Client: The target is an actinomycete DNA-binding response regulator of the NarL/FixJ family: MASLTERETEVLACLGEGMTNGQIAGRLCLSEATVKGHVSRLLEKLGCDNRTRAGLLAYEAGLR
The starting nanobody, numbered sequentially rather than by an antibody scheme, is: QVQLQESGGGLVQTGGSLRLSCKASGRTDDIRDVAWSRQAPGKQREFVASIHWIVGVTYYSGSVKGRFTVSRDNAKETVYLQMNDLKPEDSAVYYCAAIDKSNKDYDPNNFDYWGRGTQVTVSS

Predicted complex (target, then binder):
């Protein structure tokens, strides 16, 4: 039962666009602290050791 | 611990199709990627295709690209390999394999879990 929430998917798509936490926070109307939390959970769920790897995965998946 | 069980192998004529299934059980939330590998008698095991468990990004070896399709059904915790336009050189034991999320090595031959294999035989 491995799946992403809608919010997690939105954050992941932003990582695929190369956005910083501040840019993501502005785009999604979240605090940077909240974005950092989402990024941390995404790395764990995806098996990625850094945001660059997660962003590459998102880009290759074609997420928008 | 993750267990993998392949099914769907068999005998098929050149140009035919088969679909293999790989059912995952156990700690399936630990899976990062699932892959298909194959080994013909007297040959080294070779990578065929892989899919990311959550986001579904796929990769194919050059020898099967355009003929084989890997897909997943996460509700059934199952990965499929659709093999079309089969050739005698595709005959092999096909193994399902998986990479654990904790494994950050992206070597296509470095898998943490392996199934027992299913035989595919393509006749002339």
């Amino acid at each position: 039962m491995a799946s992403l929430t809608e919010r997690e998917t939105e954050v992941l798509a932003c990582l695929g666009e190369g956005m910083t936490n501040g840019q993501i926070a502005g785009r999604l109307c979240l605090s940077e602290a909240t974005v950092k939390g989402h990024v941390s959970r995404l790395l764990e769920k995806l098996g990625c050791d850094n945001r660059t790897r997660a962003g590459l995965l998102a880009y290759e998946a074609g997420l928008r | 611990q993750v267990q993998l069980q392949e099914s769907g192998g068999g005998l098929v004529q050149t140009g035919g199709s088969l679909r293999l299934s790989c059912k995952a059980s156990g700690r399936t939330d630990d899976i990062r990627d699932v892959a298909w590998s194959r080994q013909a008698p007297g040959k080294q095991r070779e990578f065929v295709a892989s899919i990311h468990w959550i986001v579904g990004v796929t990769y194919y070896s050059g020898s099967v690209k355009g003929r084989f399709t890997v897909s997943r059904d996460n509700a059934k915790e199952t990965v499929y390999l659709q093999m079309n336009d089969l050739k005698p050189e595709d005959s092999a034991v096909y193994y399902c394999a998986a990479i654990d999320k904790s494994n950050k090595d992206y070597d296509p031959n470095n898998f943490d879990y392996w199934g027992r294999g299913t035989q595919v035989t393509v006749s002339s």

Consultant: Every structure and outcome here is a computational prediction, unconfirmed by measurement.

Client: The first trial makes the binder swaps R32S and K104R. Arg32 touches target Gly47, and Lys104 touches target Asp49.

Consultant: The pair is predicted to be severely damaging. No reliable binding pose emerges, so the contacts cannot say which swap is responsible.

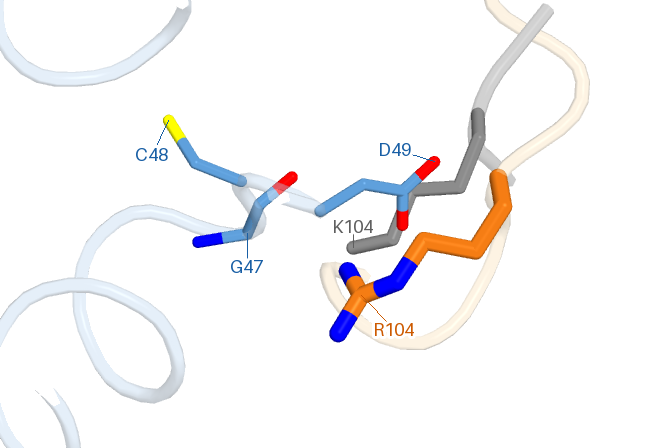
K104R near target Gly47, Cys48 and Asp49, with the old side chain gray, the new one orange and target residues blue. Throughout, dashed lines are the polar contacts of just the one model drawn; only those that persist from model to model count as bonds in the text.

Client: What about R32N with I54Y? Besides Arg32, this replaces Ile54, which nestles among target Ala2, Leu4, Lys45 and Leu46.

Consultant: It greatly underperforms the starting design in silico, with no dependable pose. Tyrosine may be too bulky for that largely nonpolar patch.

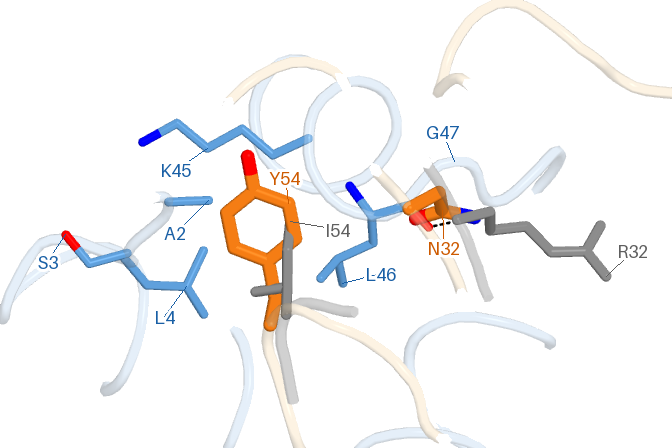
I54Y and R32N near target Ala2, Leu4, Leu46 and Gly47.

Client: And I54R with V55A? Next to Ile54 in CDR2, Val55 rests on target Leu57.

Consultant: Heavy damage is predicted, and the pose is uncertain. Adding charge and shrinking valine could both spoil packing against the target's leucines.

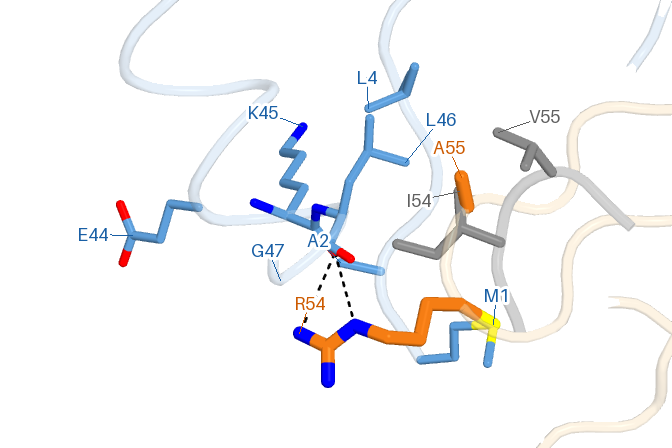
I54R and V55A near target Ala2, Leu4, Lys45 and Leu46.

Client: Next come I99T and K101R in CDR3. Ile99 has no steady target contact, while Lys101 touches target Lys45 and Gly47 and hydrogen-bonds to the former's backbone.

Consultant: This outperforms the start in silico and becomes the current lead. Thr99 makes no steady contact, and Arg101 only grazes target Glu44, Lys45 and Gly47. Binder Asp29 and Tyr106 gain hydrogen bonds to the target backbone at Met1 and Gly47 respectively, while binder Tyr59 loses its bond to target Glu60. The benefit may therefore be indirect.

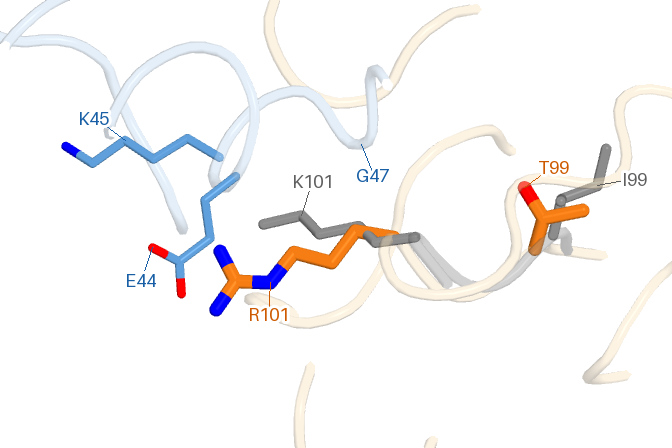
K101R and I99T, with target Glu44, Lys45 and Gly47.

Client: On that lead, what do D29T and R32H do? Asp29 hydrogen-bonds to the backbone of target Met1 and Ala2, and Arg32 still meets target Gly47.

Consultant: They are predicted to be very damaging. No credible pose appears; perhaps threonine cannot replace a carboxylate in accepting backbone hydrogen bonds.

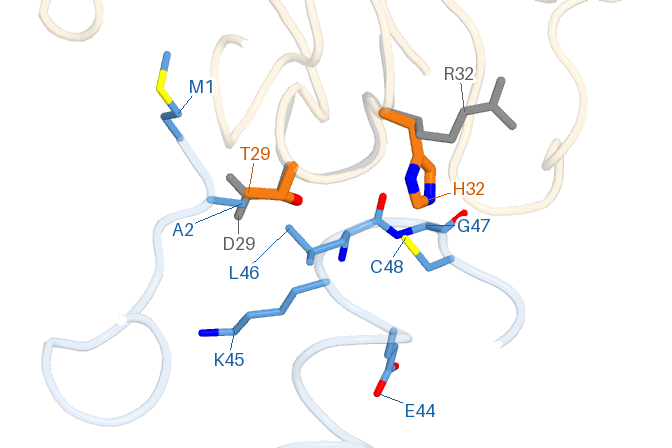
D29T and R32H overlaid on the earlier pose, near target Met1, Ala2 and Gly47.

Client: Suppose D29T comes with R101S instead, replacing the arginine that skims target Lys45?

Consultant: That also underperforms badly in silico, without a settled pose. The shared swap is suspect, but it is never tried alone.

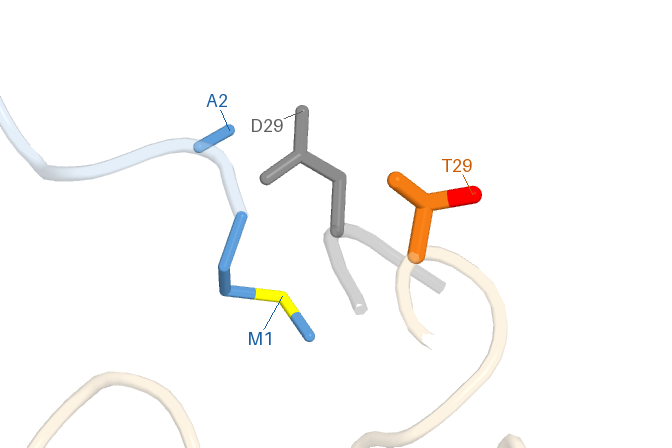
D29T beside target Met1 and Ala2.

Client: How about D29I with H52Y? Like Asp29, His52 hydrogen-bonds to target backbone, at Leu46, and it lies against target Leu46 and Leu57.

Consultant: The prediction is severe damage, with the pose unresolved. Isoleucine's side chain cannot hydrogen-bond, and tyrosine may overfill histidine's space.

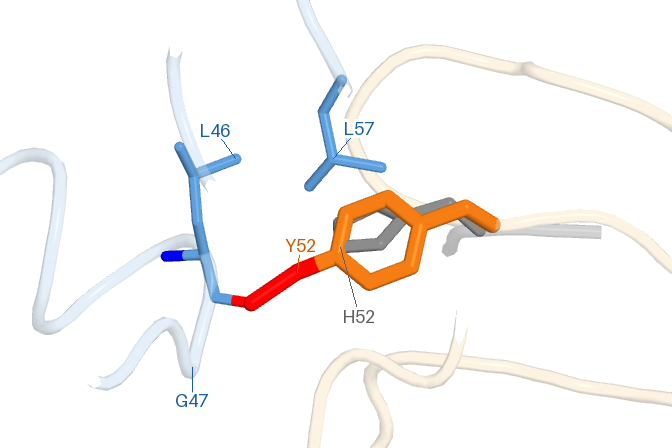
H52Y near target Leu46, Gly47 and Leu57.

Client: And I54L with R101E? Both old residues reach target Lys45, Arg101 only faintly.

Consultant: In silico it underperforms by a wide margin and yields no trustworthy pose. Leucine's different branching may fit poorly, or glutamate may be repelled by target Glu44.

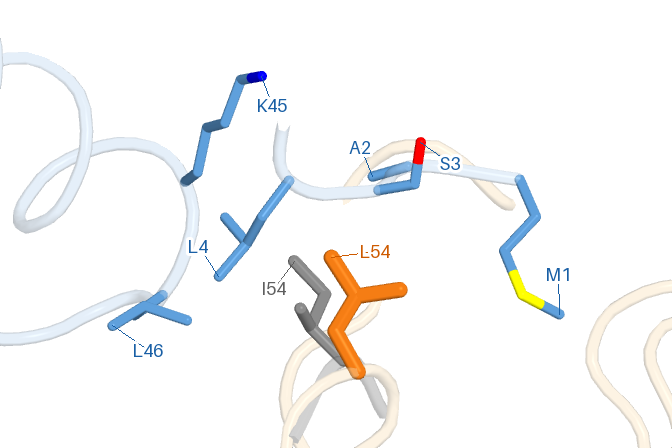
I54L overlaid on the earlier pose, near target Ala2, Leu4, Lys45 and Leu46.

Client: Then D29K with V57Y? Asp29 holds the target's N-terminus, and Val57 sits against target Leu57, Glu60 and Ala61.

Consultant: These are predicted to be highly damaging. With no clear pose, I can only suspect the charge reversal or a ring crowding the target helix.

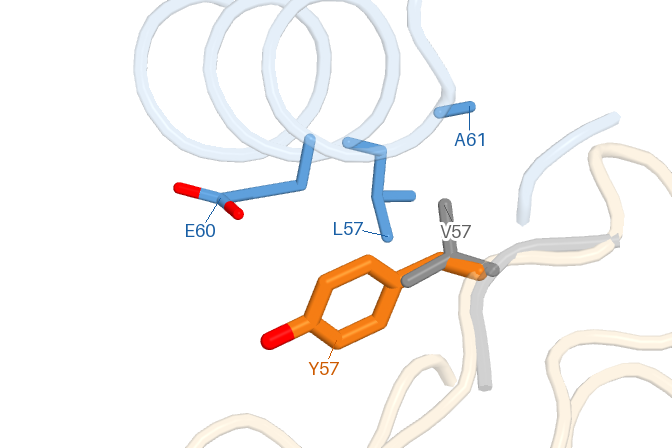
V57Y beside target Leu57, Glu60 and Ala61.

Client: What of I54Q with Y59I? Ile54 occupies its nonpolar patch, while Tyr59 now lacks a steady contact.

Consultant: The variant strongly underperforms in silico and cannot be placed reliably. A polar amide plausibly suits target Leu4 and Leu46 poorly.

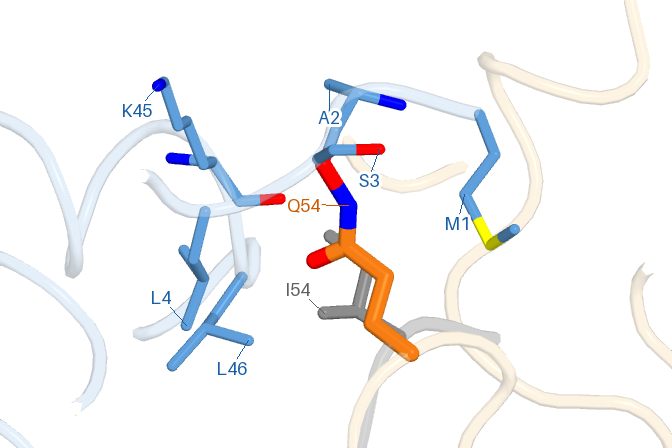
I54Q among target Ala2, Leu4, Lys45 and Leu46.

Client: And Y59K with D105N? Neither old residue steadily touches the target.

Consultant: The pair is predicted to be highly advantageous, and both swaps join the current lead. Neither new residue makes a steady contact. Binder Tyr106 gains packing against target Asp49, and binder Asp29 loses its bond to target Met1. Both swaps make the binder more positive, which might suit target Glu60 and Asp49, but the contacts do not explain so large a gain.

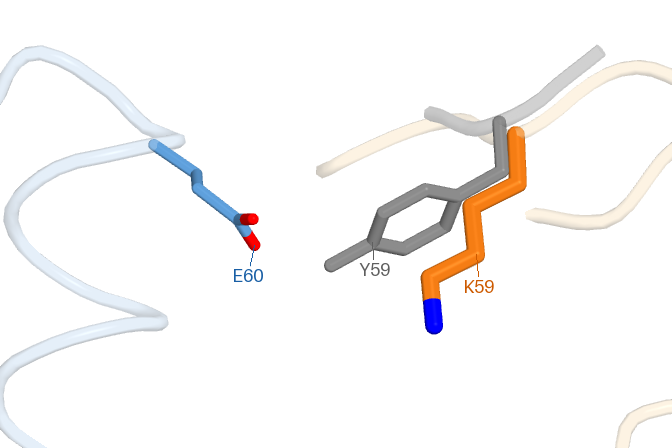
Y59K with target Glu60.

Client: From there, how do D29S and R32K fare? Asp29 now bonds to the backbone of target Ala2, and Arg32 touches target Gly47.

Consultant: They underperform sharply in silico. Ser29 has no steady contact, Lys32 spreads across target Lys45 to Gly47, and the pose shifts. CDR3 gains hydrogen bonds, but binder Ile54 and Lys104 lose some packing, apparently a poor exchange.

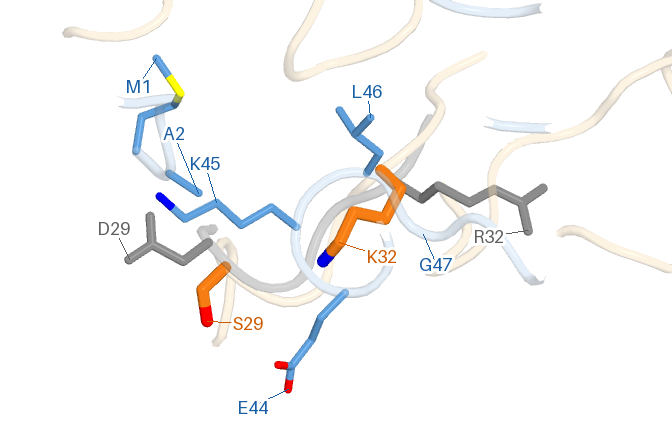
R32K and D29S near target Met1, Ala2, Lys45 and Gly47.

Client: What about D29F with R101S? Here Asp29 lies against target Ala2, and Arg101 against target Lys45.

Consultant: Major damage is predicted, with no convincing pose. Phenylalanine cannot supply aspartate's hydrogen bond, and serine may be too short to reach the target.

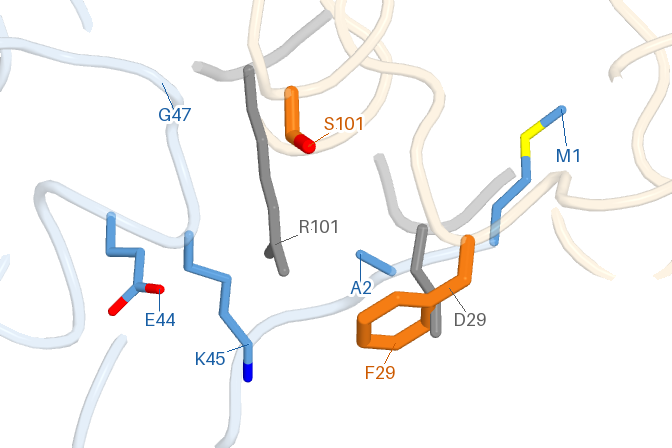
D29F and R101S near target Met1, Ala2 and Lys45.

Client: And R32L with K104R? Arg32 meets target Gly47, and Lys104 runs along target Gly47, Cys48 and Asp49.

Consultant: This greatly underperforms the current lead in silico. Leu32 touches target Leu46 and Gly47, but Arg104 has no steady contact, and binder Tyr106 loses its bond to target Asp49. New bonds to target Met1 seemingly cannot offset a loosened hold on that loop.

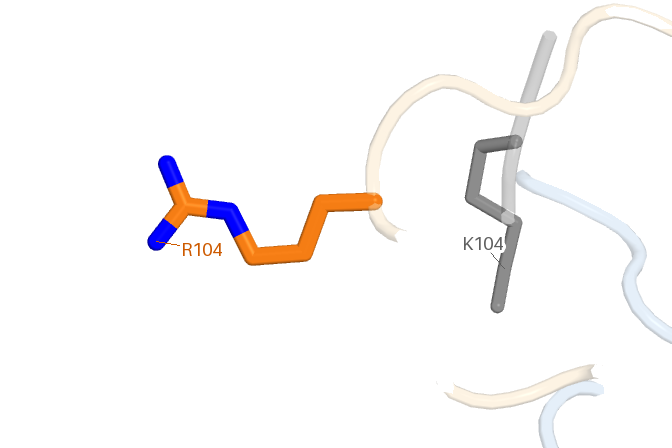
K104R, with the old binder overlaid on the new pose and no target residue near enough to draw.

Client: Next is R101E with Y106F. Arg101 touches target Lys45; Tyr106 hydrogen-bonds to the backbone of target Gly47 and Asp49 and leans on target Asp49 and Arg53.

Consultant: It is predicted to be severely damaging, leaving the pose undetermined. Losing the hydroxyl probably removes those bonds, though the charge reversal may also matter.

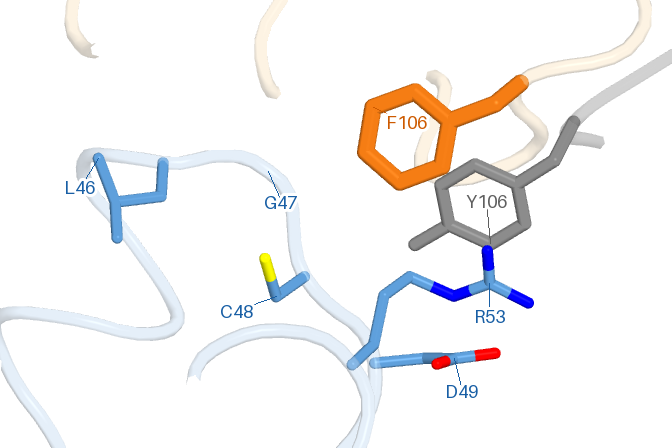
Y106F overlaid on the earlier pose, near target Gly47, Asp49 and Arg53.

Client: What happens with V57Q and Y106P? Val57 contacts target Leu57, Glu60 and Ala61, while Tyr106 holds the target's Gly47 loop.

Consultant: The design underperforms heavily in silico. Gln57 keeps valine's contacts and adds a hydrogen bond to target Glu60, whereas Pro106 has no steady contact. Losing tyrosine seems the likelier cause.

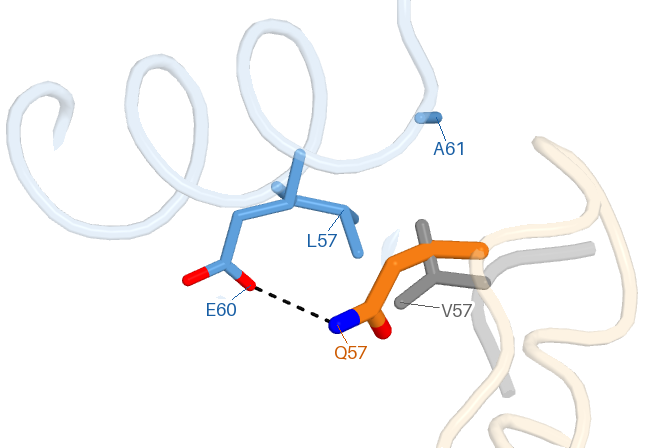
V57Q beside target Leu57, Glu60 and Ala61.

Client: And I54M with R101T? Both old residues touch target Lys45, and Ile54 also meets target Ala2, Leu4 and Leu46.

Consultant: The swaps are predicted to be very damaging. Met54 keeps those contacts and also reaches target Met1 and Ser3, while Thr101 only brushes target Glu44, Lys45 and Gly47. Flexible methionine may fit less snugly, or arginine's reach and charge may be missed.

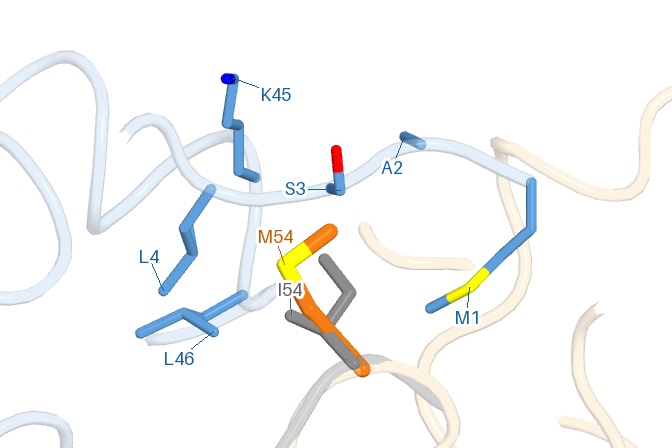
I54M among target Met1 to Leu4, Lys45 and Leu46.

Client: Which design is best overall?

Consultant: The one carrying Y59K, I99T, K101R and D105N far outperforms the start in silico, with a moderately confident interface: QVQLQESGGGLVQTGGSLRLSCKASGRTDDIRDVAWSRQAPGKQREFVASIHWIVGVTKYSGSVKGRFTVSRDNAKETVYLQMNDLKPEDSAVYYCAATDRSNKNYDPNNFDYWGRGTQVTVSS

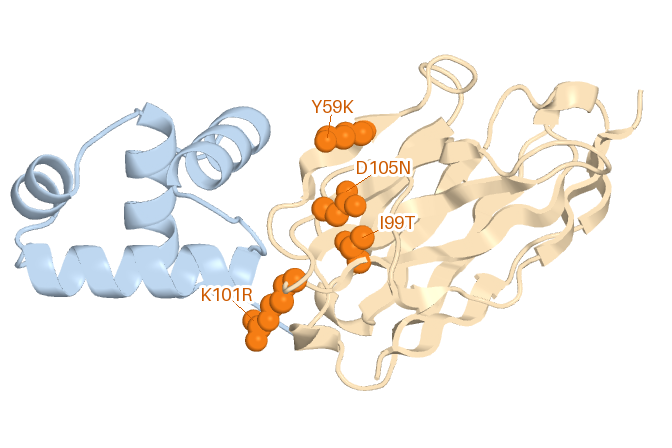
The final complex, with the target pale blue, the binder pale orange and side chains changed from the start as orange spheres.

Client: So what does this target want from a binder?

Consultant: The predictions favor compact nonpolar side chains in CDR2: Ile54 against target Leu4 and Leu46, and Val55 and Val57 against target Leu57. They also favor hydrogen bonds to the target's backbone, from binder Asp29 to Ala2, His52 to Leu46, Glu77 to Met1, and Tyr106 to Gly47 and Asp49. Long basic binder residues, Arg32, Arg101 and Lys104, cover the target from Lys45 to Asp49.

Because the swaps all come in pairs, individual preferences remain inferences. Still, every trial that alters binder Asp29, Arg32, Ile54, Lys104 or Tyr106 underperforms, even with conservative replacements. The predictions favor keeping those residues, avoiding acidic or short side chains at binder position 101, and adding positive charge just outside the direct contacts.